The target was the ACT domain of the HTH-type transcriptional regulatory protein TyrR from Escherichia coli.

Target sequence: RLEVFCEDRLGLTRELLDLLVLRGIDLRGIEIDPIGRIYLNFAELEFESFSSLMAEIRRIAGVTDVRTVPW

Starting antibody Fv, with heavy (HC) and light (LC) chains each numbered sequentially: VH: QVQLVQSGAEVKKPGASVKVSCKASGYTFTNHTIEWVRQAPRQGLEWMGEINPLYDFKRLNQKFKDRVTMTRDTSTSTVYMELSSLRSEDTAVYYCARPARREELAYWGQGTLVTVSS VL: DIVMTQTPLSLSVTPGQPASISCRSSQSLVGSSGITYLYWYLHKPGQPPQLLIYELSNRFSGVPDRFSGSGSGTDFTLKISRVEAEDVGVYYCMQGKHNPATFGGGTKVEIK

All structures and changes in binding described here were predicted by computation, not measured.

HC E104D, in CDR-H3, lowered predicted binding relative to the starting sequence. The glutamate had formed a salt bridge with target R14 and rested against target L10. Aspartate kept the charge but made no stable contact, perhaps because it was too short in this setting.

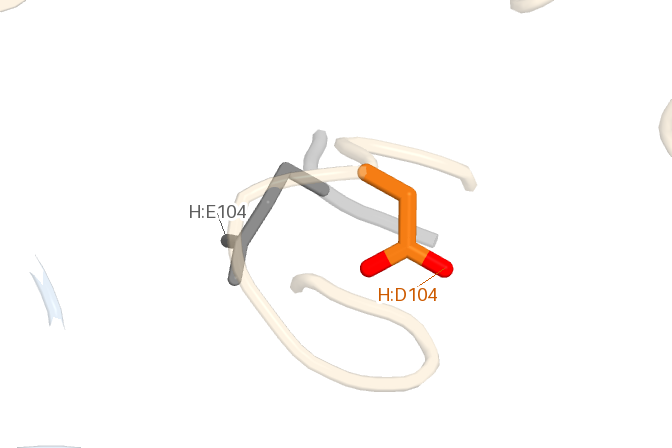
HC E104D, with the old binder overlaid on the new pose (old side chain gray, new orange; target residues, blue elsewhere, are too distant to draw). Only one of the repeated predictions is pictured each time, with dashes for its possible hydrogen bonds; the description keeps to bonds found in a majority of the models.

The sequence containing HC R59V, in CDR-H2, was predicted to bind slightly more loosely. Arginine had paired with target D8 and lain against target I32, whereas the small, uncharged valine held neither.

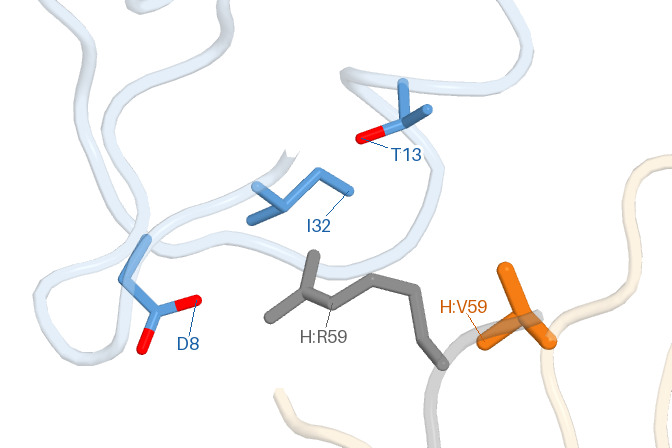
HC R59V with target D8, T13 and I32.

With HC H32R, L54R and P99Y in place, one in each heavy-chain CDR, the binder was predicted to slightly outbind the parent sequence, and all three were kept. HC R54 retained leucine's contact with target V21 and added a salt bridge to target D26. HC Y99 lay against target R14, as proline had, and also hydrogen-bonded to target D18. HC R32 grazed target D18 and L22, where histidine had made no lasting contact. New partners for the target's acidic groups probably helped, though no mutation could be credited alone.

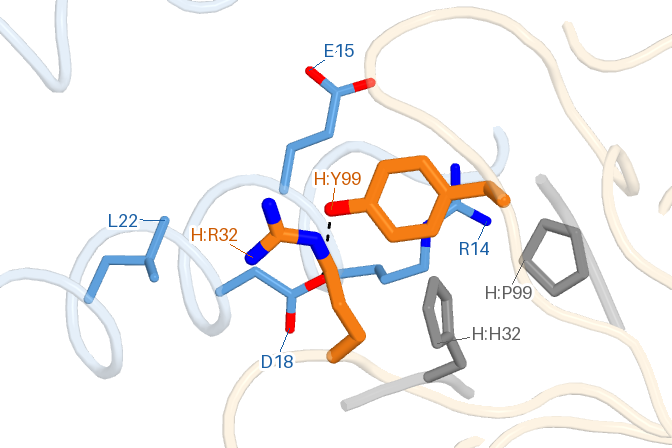
HC P99Y and H32R with target R14, E15, D18 and L22.

For the design combining HC N52K with LC I35F and A101L, the modelled interface bound far worse. Previously, HC N52 had contacted target L17, LC A101 had contacted target L10, and LC I35 had brushed target A61. Three larger side chains may have crowded the interface, but the complex could not be placed reliably enough to tell.

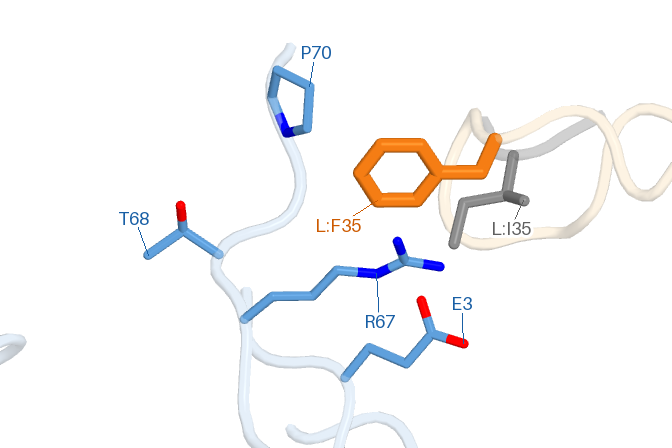
LC I35F, with the old binder overlaid on the new pose, and target E3, R67, T68 and P70.

Predicted binding with HC N52H and R54Q, both in CDR-H2, held about level, and the parent sequence stayed. Histidine met target L17 as asparagine had. Glutamine kept the contact with target V21 but lost the salt bridge to target D26. Either that loss mattered little here or the histidine offset it.

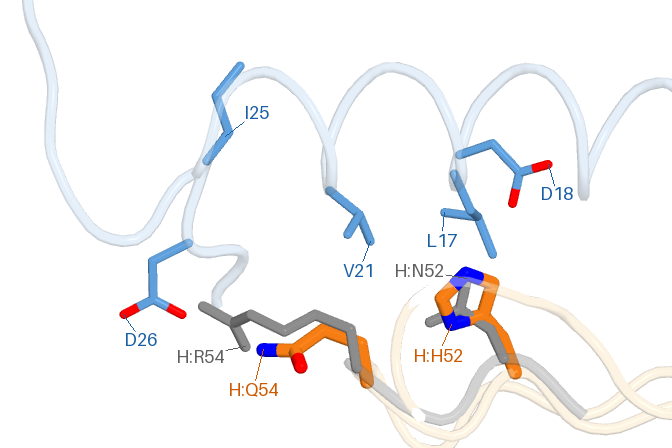
HC N52H and R54Q with target L17, D18, V21, I25 and D26.

HC E104D, tried on the current parent sequence, gave a slight gain in predicted affinity and was carried forward. This time aspartate kept the salt bridge to target R14, giving up only the contact with target L10. That leucine gained a backbone hydrogen bond to LC K97 and a contact with LC N99, while HC R59 lost its pairing with target D8. The three mutations adopted in between had apparently changed how the shorter acid fitted.

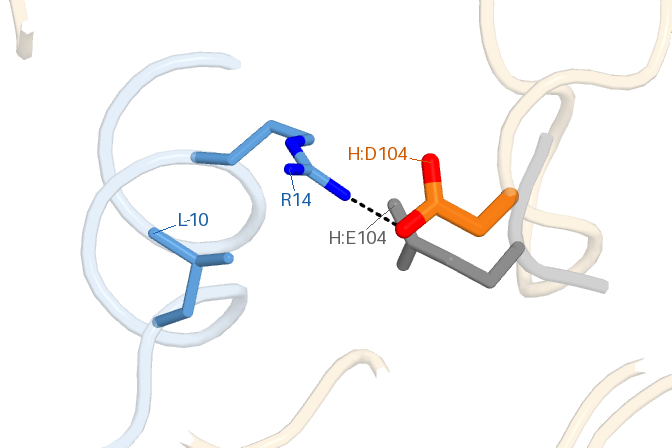
HC E104D with target L10 and R14.

HC Y55I, in CDR-H2, brought predicted binding down. Tyrosine had covered a hydrophobic patch of target L17, L20, V21, L27 and I30 and hydrogen-bonded to the backbone of target I25. Isoleucine reached only target L17 and I30, suggesting that the site rewarded the ring's breadth and hydroxyl as well as hydrophobicity.

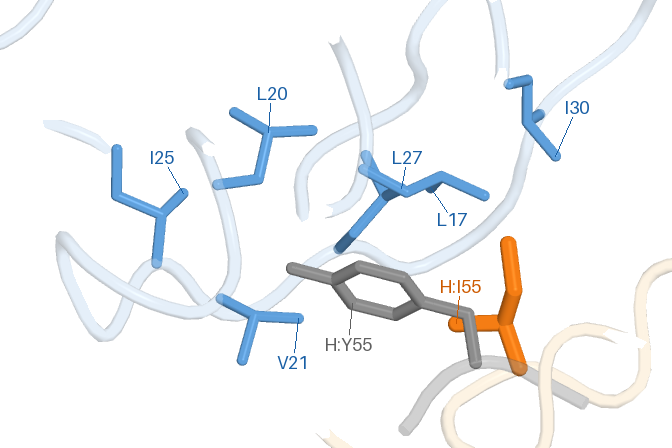
HC Y55I with target L17, L20, V21, I25, L27 and I30.

The design containing HC N52H and LC I35T was computed to bind slightly more tightly and became the parent sequence. Histidine preserved the contact with target L17, while threonine, in CDR-L1, lost isoleucine's faint touch on target A61. Elsewhere, HC N31 shifted from target L22 to V21, and HC R54 settled against target G24. These small changes did not clearly explain the gain.

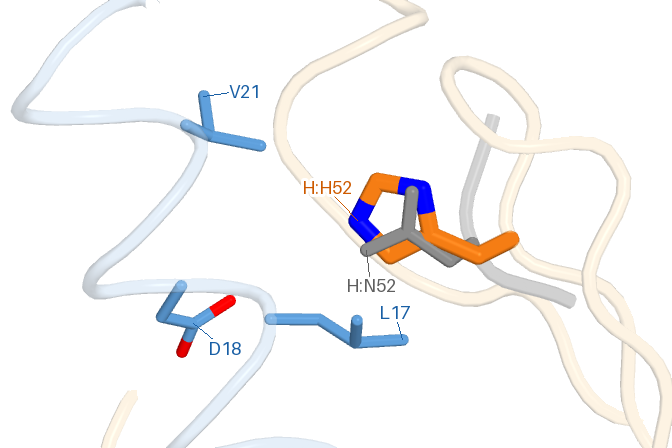
HC N52H with target L17, D18 and V21.

With HC R54Q and LC K97L and A101L in place, the binder was predicted to underperform the parent sequence. In CDR-L3, LC L97 added contact with target R9, and LC L101 sat more firmly against target L10. Glutamine, however, traded arginine's salt bridge to target D26 and hydrogen bonds to the target G24 and I25 backbone for a contact with target V21. The polar losses may have outweighed the added packing.

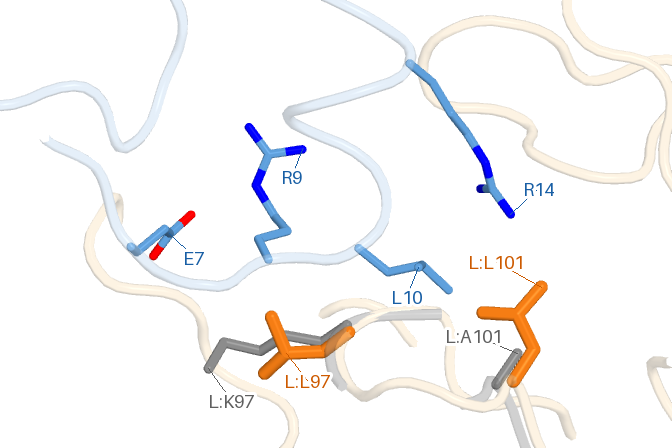
LC K97L and A101L with target E7, R9, L10 and R14.

For the design with HC R54Q and LC G31S and K97L, the computed interface bound worse. HC Q54 shed the same polar bonds, and LC L97 again met target R9. LC S31 only skimmed target E7, as glycine had, and target R9. Suspicion fell on the two mutations shared with the previous design, though neither was tested alone.

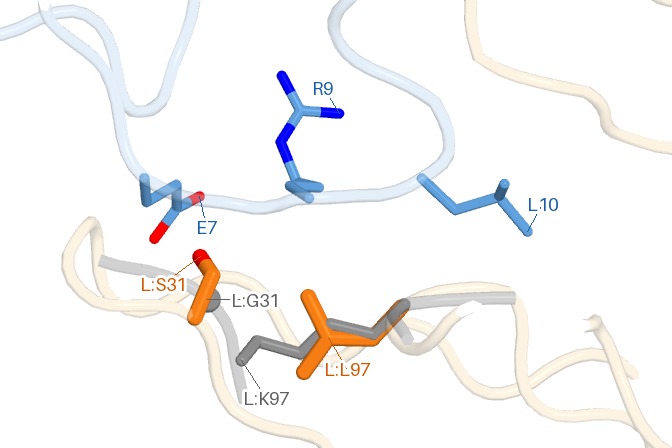
LC K97L and G31S with target E7, R9 and L10.

Predicted binding with HC F57K and D104Q worsened sharply. Phenylalanine had lain across target T13, L17, I30 and I32, and aspartate had paired with target R14. No reliable bound arrangement emerged. Putting a charge on a hydrophobic surface and neutralizing a salt-bridge partner were both plausible causes.

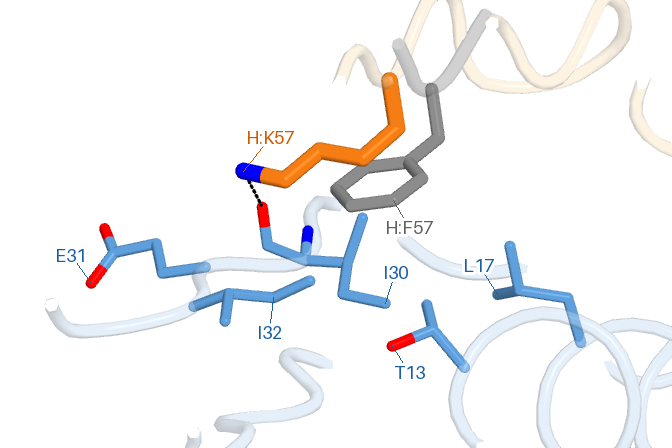
HC F57K with target T13, L17, I30, E31 and I32.

HC R101P, in CDR-H3, gave a gain in predicted affinity and was kept. Arginine had held no stable target contact, and proline only grazed target D18, while HC Y99 lost its hydrogen bond to that residue. The contacts did not account for the gain. Proline may have stiffened the loop, or removing a positive charge may have eased its approach to target R14.

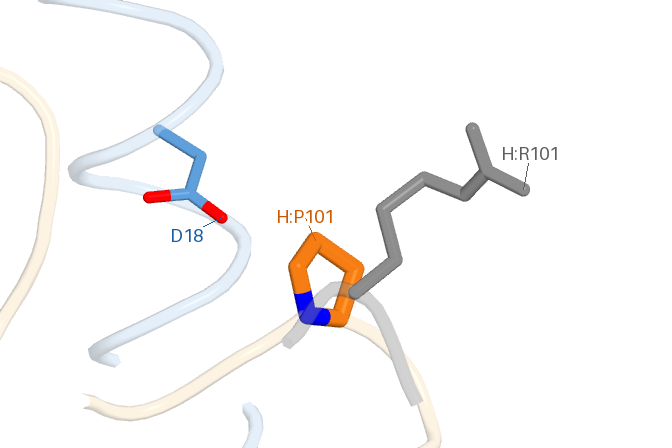
HC R101P with target D18.

HC E50Y and Y99K, together with LC K97Y, reduced predicted binding. HC Y50 still touched target R14 but lacked glutamate's salt bridge, and HC K99 put a positive charge beside that arginine in place of a ring. LC Y97 added a hydrogen bond to target E7, apparently too little to offset the poorer charge balance.

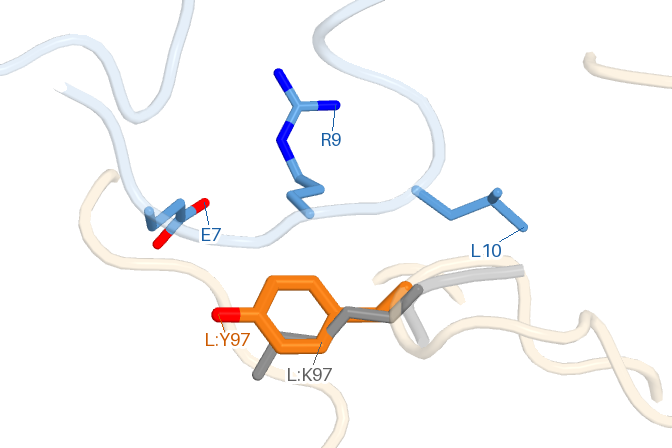
LC K97Y with target E7, R9 and L10.

The sequence containing HC H52M was modelled as binding slightly more loosely. Methionine kept histidine's contact with target L17 and also reached target V21, but nearby HC R54 let go of target G24 and D26, which may have cost more than the new contact supplied.

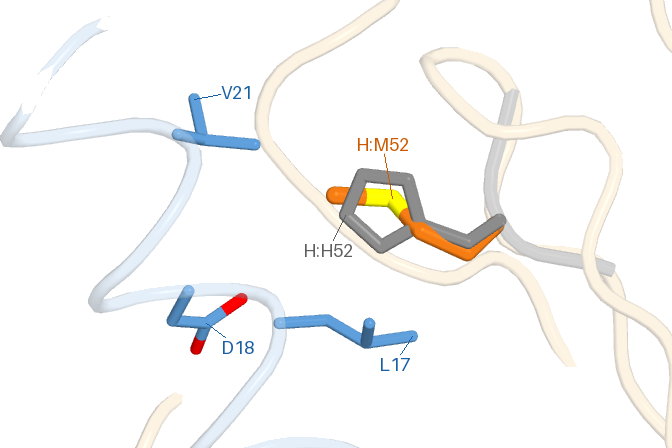
HC H52M with target L17, D18 and V21.

With HC R59I in place, the binder was predicted to roughly match the parent sequence, which was retained. Arginine had by then been touching target L10 and hydrogen-bonding to target T13, and isoleucine simply leaned on that threonine. Unlike valine earlier, it kept a contact and displaced no salt bridge, which could explain the tolerance.

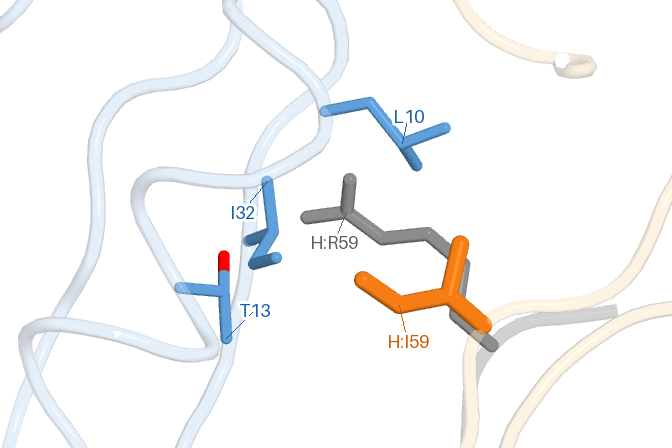
HC R59I with target L10, T13 and I32.

The best design carried HC H32R, N52H, L54R, P99Y, R101P and E104D, plus LC I35T. It was predicted to bind far better than the starting sequence, with moderate confidence in the modelled interface.

Final sequence: VH: QVQLVQSGAEVKKPGASVKVSCKASGYTFTNRTIEWVRQAPRQGLEWMGEIHPRYDFKRLNQKFKDRVTMTRDTSTSTVYMELSSLRSEDTAVYYCARYAPREDLAYWGQGTLVTVSS VL: DIVMTQTPLSLSVTPGQPASISCRSSQSLVGSSGTTYLYWYLHKPGQPPQLLIYELSNRFSGVPDRFSGSGSGTDFTLKISRVEAEDVGVYYCMQGKHNPATFGGGTKVEIK

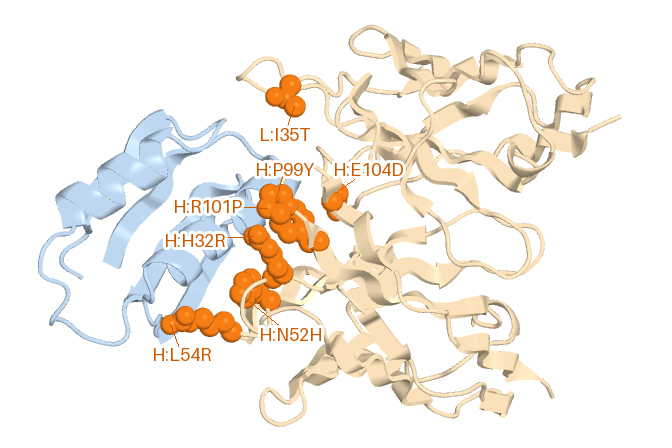
The final complex, with the target pale blue, the binder pale orange and the side chains that differ from the start as orange spheres.

Overall, the predictions favored aromatic side chains at HC 55 and 57 over the hydrophobic patch around target L17 and I30. Around target R14 they favored acids at HC 35, 50 and 104 and tyrosine at HC 99, with the better acid length at HC 104 depending on the surrounding sequence. Arginines at HC 32 and 54 complemented target D18 and D26. Proline was preferred to arginine at HC 101, histidine narrowly to methionine at HC 52, and HC 59 accepted arginine or isoleucine. LC S32, Y37, K97 and N99 held target E7, R9 and L10 through hydrogen bonds and packing.

The predictions disfavored losing the ring at HC 55. On the weaker evidence of combined mutations, they also disfavored lysine at HC 52 or 57, removing acids or adding positive charge beside target R14, and giving up the polar bonds of HC R54 while adding hydrophobic contact elsewhere.